# Reshaping a nanobody's loops against FAM136A

The starting design is a 119-residue nanobody with no reliably predicted position on its target, the human protein FAM136A. All structures and outcomes here reflect how a structure prediction model sees the interface, and none comes from an experiment.

Target sequence: AELQQLRVQEAVESMVKSLERENIRKMQGLMFRCSASCCEDSQASMKQVHQCIERCHVPLAQAQALVTSELEKFQDRLARCTMHCNDKAKDSIDAGSKELQVKQQLDSCVTKCVDDHMHLIPTMTKKMKEALLSIGK

Starting nanobody: QLQLQESGPGLVKPSETLSLTCTVSGGSINILGSYWGWIRQPPGKGLEWIGHIDYNGKTEYEPSLENRVTISVDTSKNQFSLKLSSVTAADTAVYYCAREGLFVGIDHRGQGTLVTVSS

Structure prediction before any mutation:
Amino acid sequence: AELQQLRVQEAVESMVKSLERENIRKMQGLMFRCSASCCEDSQASMKQVHQCIERCHVPLAQAQALVTSELEKFQDRLARCTMHCNDKAKDSIDAGSKELQVKQQLDSCVTKCVDDHMHLIPTMTKKMKEALLSIGK
Amino acid sequence: QLQLQESGPGLVKPSETLSLTCTVSGGSINILGSYWGWIRQPPGKGLEWIGHIDYNGKTEYEPSLENRVTISVDTSKNQFSLKLSSVTAADTAVYYCAREGLFVGIDHRGQGTLVTVSS
């Protein structure tokens, strides 16, 4: 269980670093340049400058929300899979199965949950990168 | 509806350990991609980042505080905590617990709790 949790955590960390390096960092740079441009209009009121800067920050906020939402969805799916494994293990104990056999079945079930969800990460990453590219267009 | 609430003693004697707990409600602390941190604001000064613990359990601390700070997580209670040892009057501040965003700074923060270091 702890080994499987570590596998997932490391894979998610790698994906987040990739998204930051390849997509988010560029968006952050654009946000700052956009904000600086808002300050160059000598005819704008103070309120107009502030609103301009606020609009410049929207894309990065949207990107953060998108990635966070997808990670929460991924975690929820994995959690439901492992909860099903626990339910099956409890049913087996209630039916009189041996503890060692049940433990082996539970470990195998959780490992399959993790393996299946790890296989989803490349597709999830690709879809997130595509969605991130559409922000701001 | 994620909410963070600081708790702990408001008065700590010099040389002792400041200990605070942050209780998280409206969401799980054990969420992938989550960073849980502490910041403080000494009287009349700006905000100072203390450190955080990430979703892998790794800690990162402000270098000037590194040797006195411990941040830990108790997932069973949905809490994370701060311990700051060997305190002096300079550690008097309003302490805030916070969730840090994946790519941006703090996206959720508690109300803050004043901790005074005094004999």

Residues are numbered sequentially along each chain, not by an antibody scheme. Every replacement is in one of the binder's loops, CDR1, CDR2 or CDR3, and is judged against the current lead, the best design so far.

## Trial 1: G33P

What happens when Gly33 in CDR1 becomes proline? The replacement is predicted to be neutral. Proline restricts a backbone that glycine leaves flexible, but neither version settles convincingly on the target. The starting design remains the current lead.

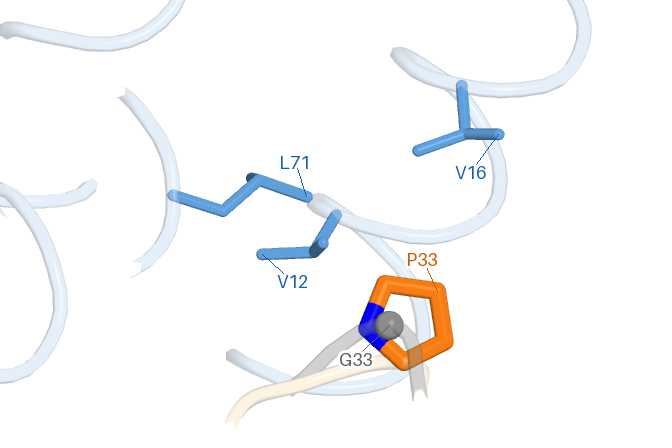
G33P is shown with the old side chain in gray, the new one in orange, and target Val12, Val16 and Leu71 in blue. Each close-up shows one of several predicted models, with close polar atoms joined by dashes; a bond that most other predictions lack is treated as absent in the text.

## Trial 2: G101L/F103T

How does CDR3 respond to leucine for Gly101 and threonine for Phe103? The result is a poorer predicted binder and is set aside. One position gains bulk while the other loses an aromatic ring, but with both placements uncertain, contacts cannot explain the decline.

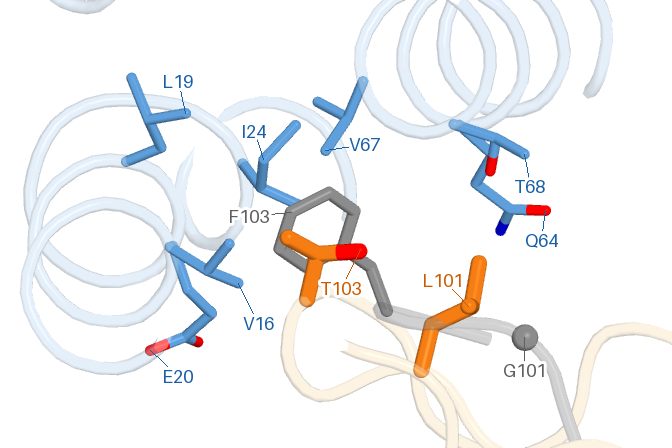
G101L/F103T is shown with target residues including Val16, Ile24, Gln64 and Thr68.

## Trial 3: N56R

What does arginine do in place of Asn56 in CDR2? It makes a far better predicted binder, which becomes the current lead. The nanobody now has a defined position, with its Arg56 resting against target Gln9 and forming a salt bridge to target Glu13. A long, positive side chain reaching an acidic one plausibly helps fix the orientation.

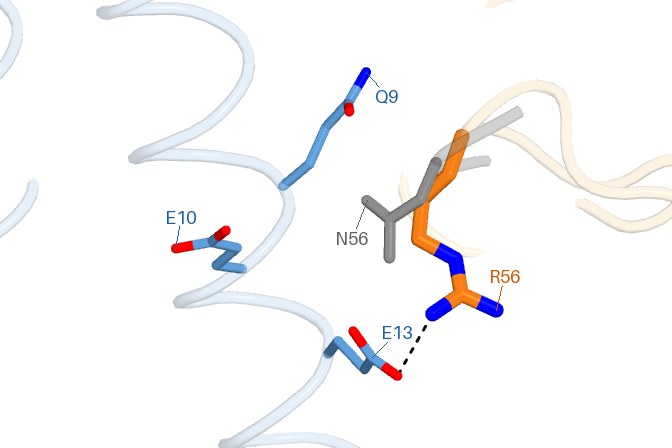
N56R is shown with target Gln9, Glu10 and Glu13.

## Trial 4: I31L/G33P

What if CDR1 takes leucine for Ile31 together with proline for Gly33? The predicted effect is positive, and both join Arg56 in the current lead.

Binder Leu31 keeps isoleucine's contact with target Glu72 and also reaches Gln75. Where glycine had no consistent partner, Pro33 lays its nonpolar ring against target Val12 and Val16. Nearby, binder Leu32 trades target Phe74 for Gln9, and binder Tyr55 gains packing and a hydrogen bond with target Glu13. Proline alone was neutral earlier, so the gain could come from leucine, from the pair, or from proline in its new setting.

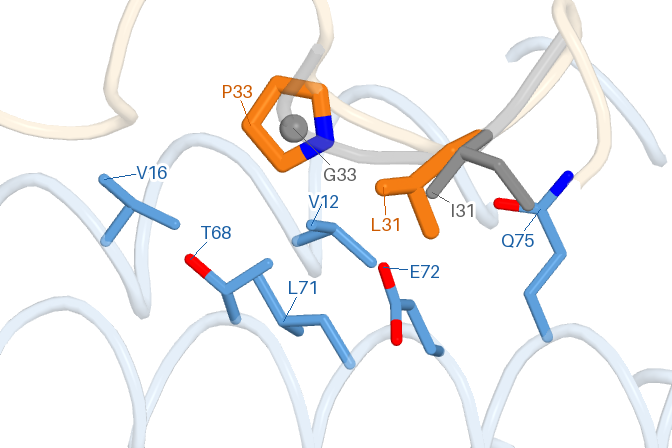
I31L/G33P is shown with target residues including Val12, Val16, Glu72 and Gln75.

## Trial 5: L32Y/P33W

How do two aromatics, tyrosine for Leu32 and tryptophan for Pro33, fare in CDR1? By the model, the design is about as likely to bind as before, so the current lead stands.

Binder Tyr32 preserves leucine's contacts with target Gln9 and Gln75 and adds Val8 and Val12. Binder Trp33 stays on target Val16 but exchanges Val12 for Glu13. Meanwhile, binder Tyr55 lets go of target Glu13, and binder Leu102 leaves target Val16. The gains and losses may cancel.

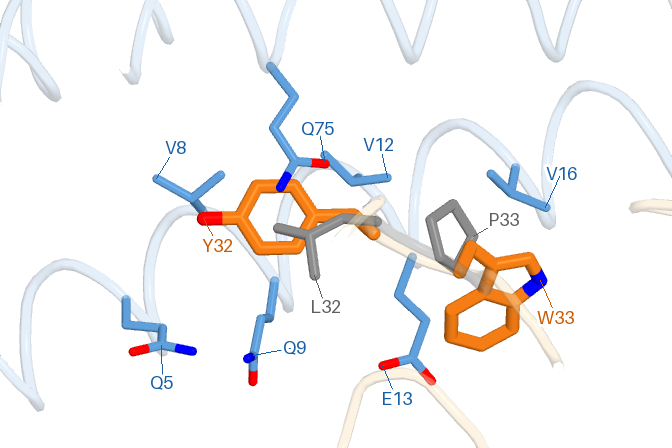
L32Y/P33W is shown with target residues including Val8, Val12, Glu13 and Val16.

## Trial 6: L31N

What follows when Leu31 in CDR1 becomes asparagine? This is computed to be strongly unfavorable, and leucine stays.

Leucine's packing against target Glu72 and Gln75 gives way to a backbone hydrogen bond with Gln75. Binder Leu32 moves from target Gln9 to Thr68, Leu71 and Glu72, losing its own backbone bond to Gln75, and binder Tyr55 loses its hydrogen bond to target Glu13. Even polar residues have carbon-rich stems, which leucine probably covers better than asparagine does.

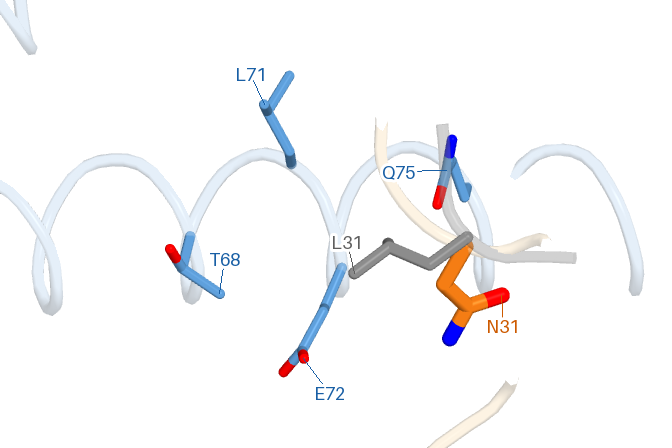
L31N is shown with target Thr68, Leu71, Glu72 and Gln75.

## Trial 7: R56N/F103W

What comes of returning Arg56 to asparagine while Phe103 in CDR3 becomes tryptophan? The pair is predicted to be slightly beneficial, and the current lead now carries I31L/G33P/F103W.

Binder Trp103 retains phenylalanine's packing with target Val16, Glu20, Ile24, Gln64 and Val67, keeps the backbone hydrogen bond to Gln64, and extends to Leu19. The larger ring may fill this largely nonpolar patch more fully. Binder Asn56 hydrogen-bonds to target Gln9 in place of the salt bridge to Glu13, and binder Leu31 slips off target Gln75. Neither replacement can be credited alone, but arginine is evidently dispensable in this setting.

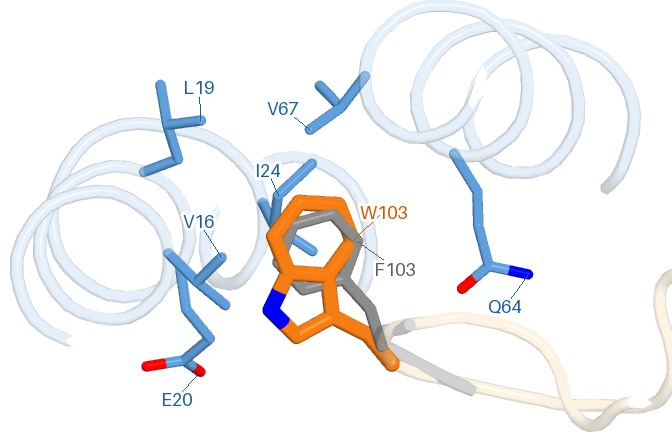
F103W is shown with target Val16, Leu19, Glu20, Ile24, Gln64 and Val67.

## Trial 8: L102Y

What is the effect of tyrosine for Leu102 in CDR3? The design is much less likely to bind, by the model, and is dropped.

Leucine touches target Val16, Gln64 and Val67 and makes a backbone hydrogen bond to Gln64, whereas tyrosine keeps only Val16. Binder Asp54 also comes close to target Glu13, pairing like charges, while binder Tyr55 loses its hydrogen bond there. The longer, rigid side chain seems to fit leucine's space badly.

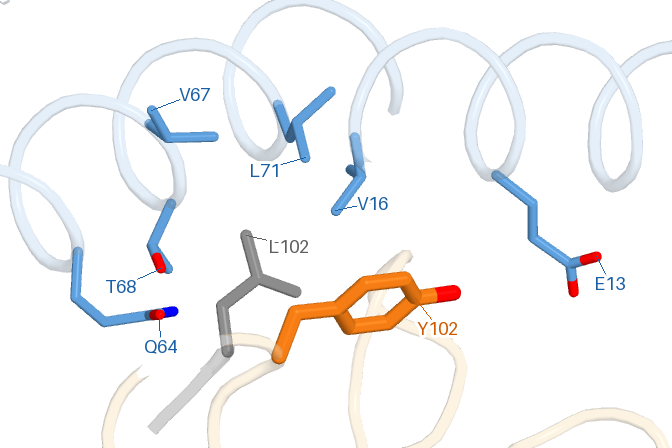
L102Y is shown with target residues including Val16, Gln64 and Val67.

## Trial 9: G101L/V104A

How does the design fare with leucine for Gly101 and alanine for Val104 in CDR3? The predicted effect is strongly negative, so neither is kept.

Binder Gly101 only grazes target Gln64, while Leu101 leans on target Thr68. Binder Ala104 touches target Gln64 but lacks valine's backbone bond to it and its packing against Leu60. The nanobody shifts, rearranging CDR1's contacts too. Both trials containing G101L do poorly, suggesting little room there, although neither isolates it.

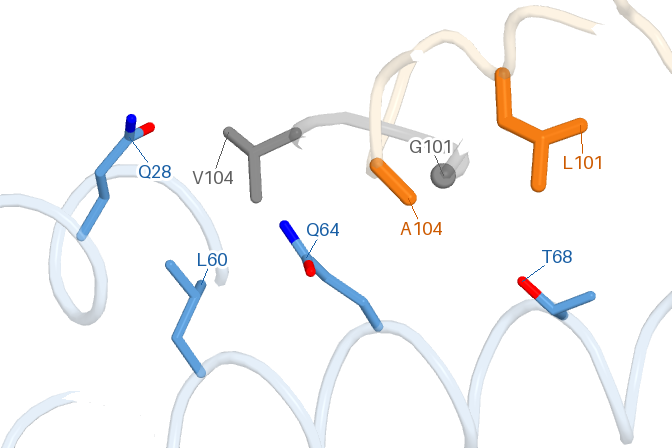
G101L/V104A is shown with target Gln28, Leu60, Gln64 and Thr68.

## Trial 10: N56H/W103N

What if histidine replaces binder Asn56 and asparagine replaces Trp103? This is a far poorer predicted binder, and the current lead is unchanged.

The nanobody can no longer be placed with confidence. Small, polar asparagine probably cannot cover the target patch around Val16, Leu19 and Ile24 as tryptophan does. Disturbing the hydrogen bond from binder Asn56 to target Gln9 may also contribute.

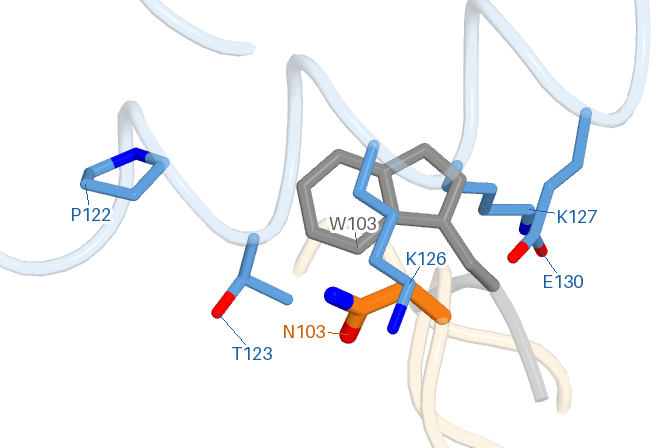
W103N is shown with the old binder laid onto the new pose, beside target Pro122, Thr123, Lys126, Lys127 and Glu130.

## Trial 11: Y55T/V104W

What results from threonine for Tyr55 in CDR2 and tryptophan for Val104 in CDR3? The combination is computed to be unfavorable and is not carried forward.

Binder Trp104 keeps valine's contacts and adds packing against target Ile24 and Gln64. Binder Thr55, however, finds no lasting partner, whereas tyrosine lies against target Gln9 and Glu13 and hydrogen-bonds to the latter. Binder Leu32 also leaves target Val8 and Val12. These losses may outweigh what tryptophan adds.

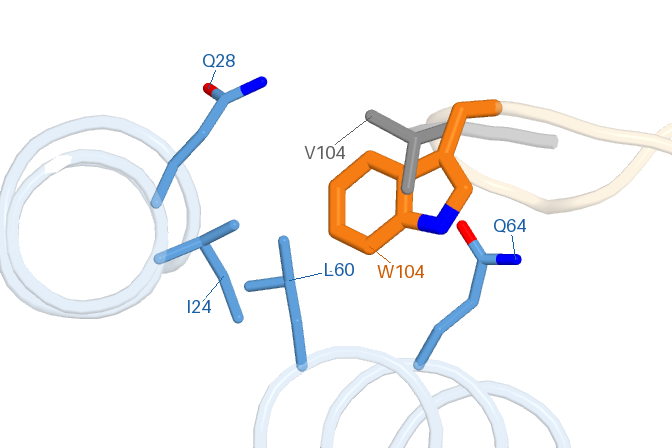
V104W is shown with target Ile24, Gln28, Leu60 and Gln64.

## Trial 12: L102F

How does phenylalanine compare with the binder's Leu102? It is predicted to be strongly deleterious, and leucine is retained.

The local contacts do not explain this, since Phe102 keeps all of leucine's and adds target Leu71. Farther away, binder Leu32 loses target Val8, Val12 and its backbone bond to Gln75. Tyrosine at 102 also disturbs Leu32, so a ring here may alter how CDR1 sits.

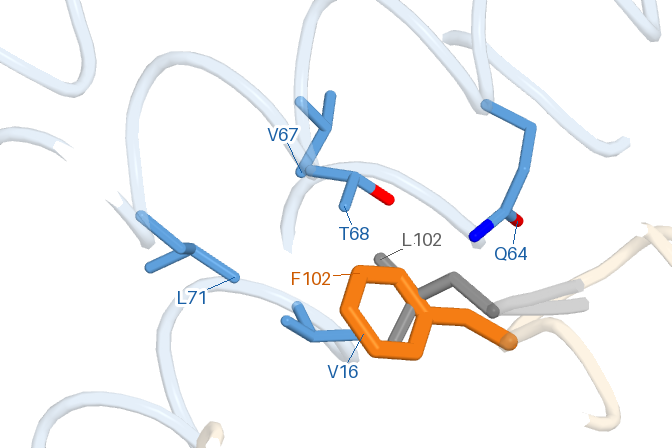
L102F is shown with target Val16, Gln64, Val67, Thr68 and Leu71.

## Trial 13: P33F

What does phenylalanine do in place of Pro33 in CDR1? By the model, it makes binding less likely, so proline stays.

Binder Phe33 keeps target Val16 and adds Val12 and Glu13, but binder Tyr55 loses its packing on target Gln9 and its hydrogen bond to Glu13. The ring may compete with that tyrosine. Bulk alone is an incomplete explanation, because tryptophan at 33 also disrupted Tyr55 yet was neutral alongside L32Y in an earlier lead.

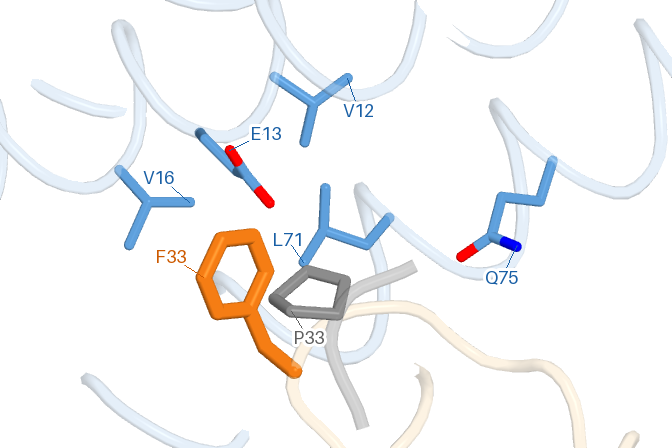
P33F is shown with target residues including Val12, Glu13 and Val16.

## Trial 14: L31R/N56V

What happens with arginine for Leu31 in CDR1 and valine for Asn56 in CDR2? The pair is computed to be highly unfavorable and is discarded.

Binder Arg31 gives up target Glu72, touches Gln75 and forms a salt bridge with Asp76. Binder Val56 meets target Gln9 without asparagine's hydrogen bond, and binder Leu32 comes away from target Val8, Gln9 and Val12. The new salt bridge apparently cannot offset these losses, though the two replacements' shares are unknown.

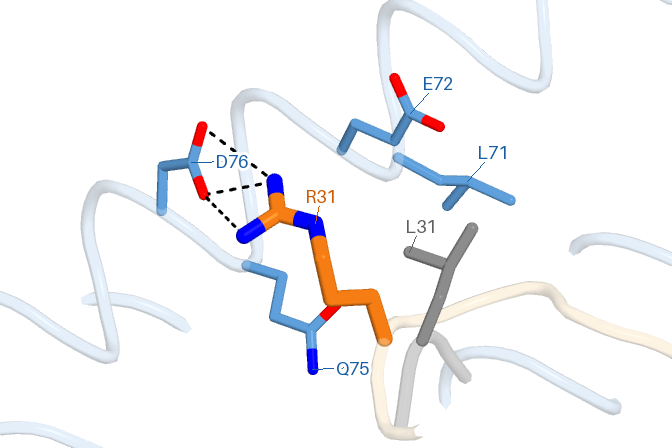
L31R is shown with target Leu71, Glu72, Gln75 and Asp76.

## Trial 15: L32S/W103N

How does the binder respond to serine for Leu32 and asparagine for Trp103? It becomes a much poorer predicted binder, leaving the current lead in place.

No dependable placement remains. The original side chains cover separate nonpolar areas, around target Val8 and Val12 and around target Leu19 and Ile24, so the pair probably removes both anchors. Both designs containing W103N lose their defined position, which implicates that replacement without isolating it.

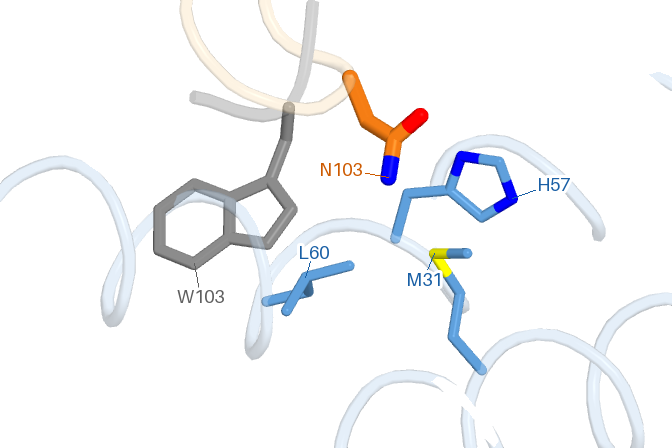
W103N is shown with the old binder laid onto the new pose, beside target Met31, His57 and Leu60.

## Trial 16: L32S/V104Y

What if serine for Leu32 instead accompanies tyrosine for Val104? The predicted effect is negative, and neither replacement is adopted.

Binder Ser32 abandons leucine's partners, target Val8, Gln9, Val12 and Gln75, to touch and hydrogen-bond with Glu72. Binder Tyr104 preserves valine's contacts and adds packing on target Gln64. The nanobody moves, taking its Pro33 off target Val16 and its Tyr55 off target Gln9. Losing the leucine anchor is a plausible cause, though tyrosine may play a part.

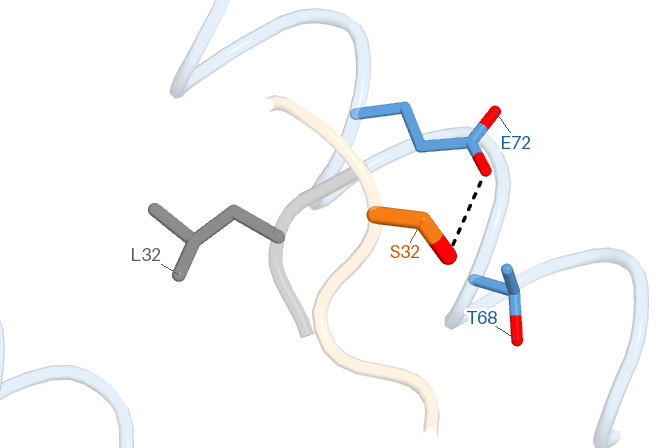
L32S is shown with the old binder laid onto the new pose, beside target Thr68 and Glu72.

## The resulting design

The best design overall is I31L/G33P/F103W, from trial 7. It is a far better predicted binder than the start, with a moderately confident modelled interface.

Final nanobody: QLQLQESGPGLVKPSETLSLTCTVSGGSINLLPSYWGWIRQPPGKGLEWIGHIDYNGKTEYEPSLENRVTISVDTSKNQFSLKLSSVTAADTAVYYCAREGLWVGIDHRGQGTLVTVSS

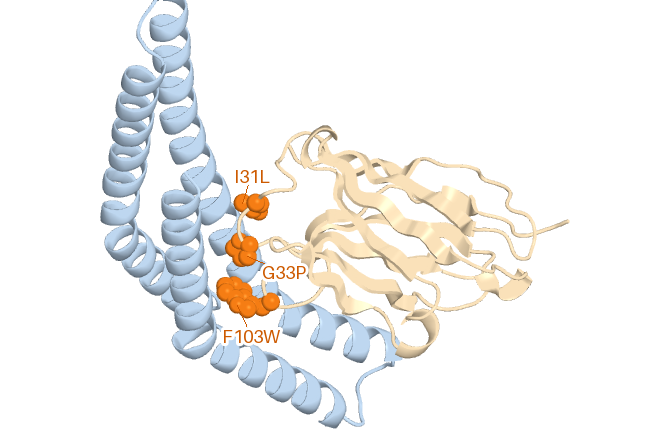
The whole final complex is shown with the target in pale blue, the binder in pale orange, and side chains that differ from the start as orange spheres.

## What FAM136A asks of a binder

The predictions favor nonpolar coverage of the target's helices, supported by hydrogen bonds. In CDR3, they favor a large aromatic at 103, with tryptophan spanning target Val16, Leu19, Ile24 and Val67. Beside it, binder Leu102 covers target Val16 and Val67, and binder Val104 meets target Leu60. This stretch also makes backbone hydrogen bonds to target Gln64.

In CDR1, they favor Leu31 against target Glu72, Leu32 against target Val8, Gln9 and Val12, and compact Pro33 against target Val16. In CDR2, they favor Tyr55 and a polar partner at 56, asparagine or arginine, facing target Gln9 and Glu13. Binder Arg99 forms a salt bridge with target Glu72, though no trial tests its value.

The predictions disfavor aromatics at binder position 102, asparagine at 31 and phenylalanine at 33. Paired replacements also caution against small polar residues at 32, 55 and 103, arginine at 31 and leucine at 101. Extra contacts at one position often come with losses in another loop, so the designs the predictions favor keep all three loops seated together.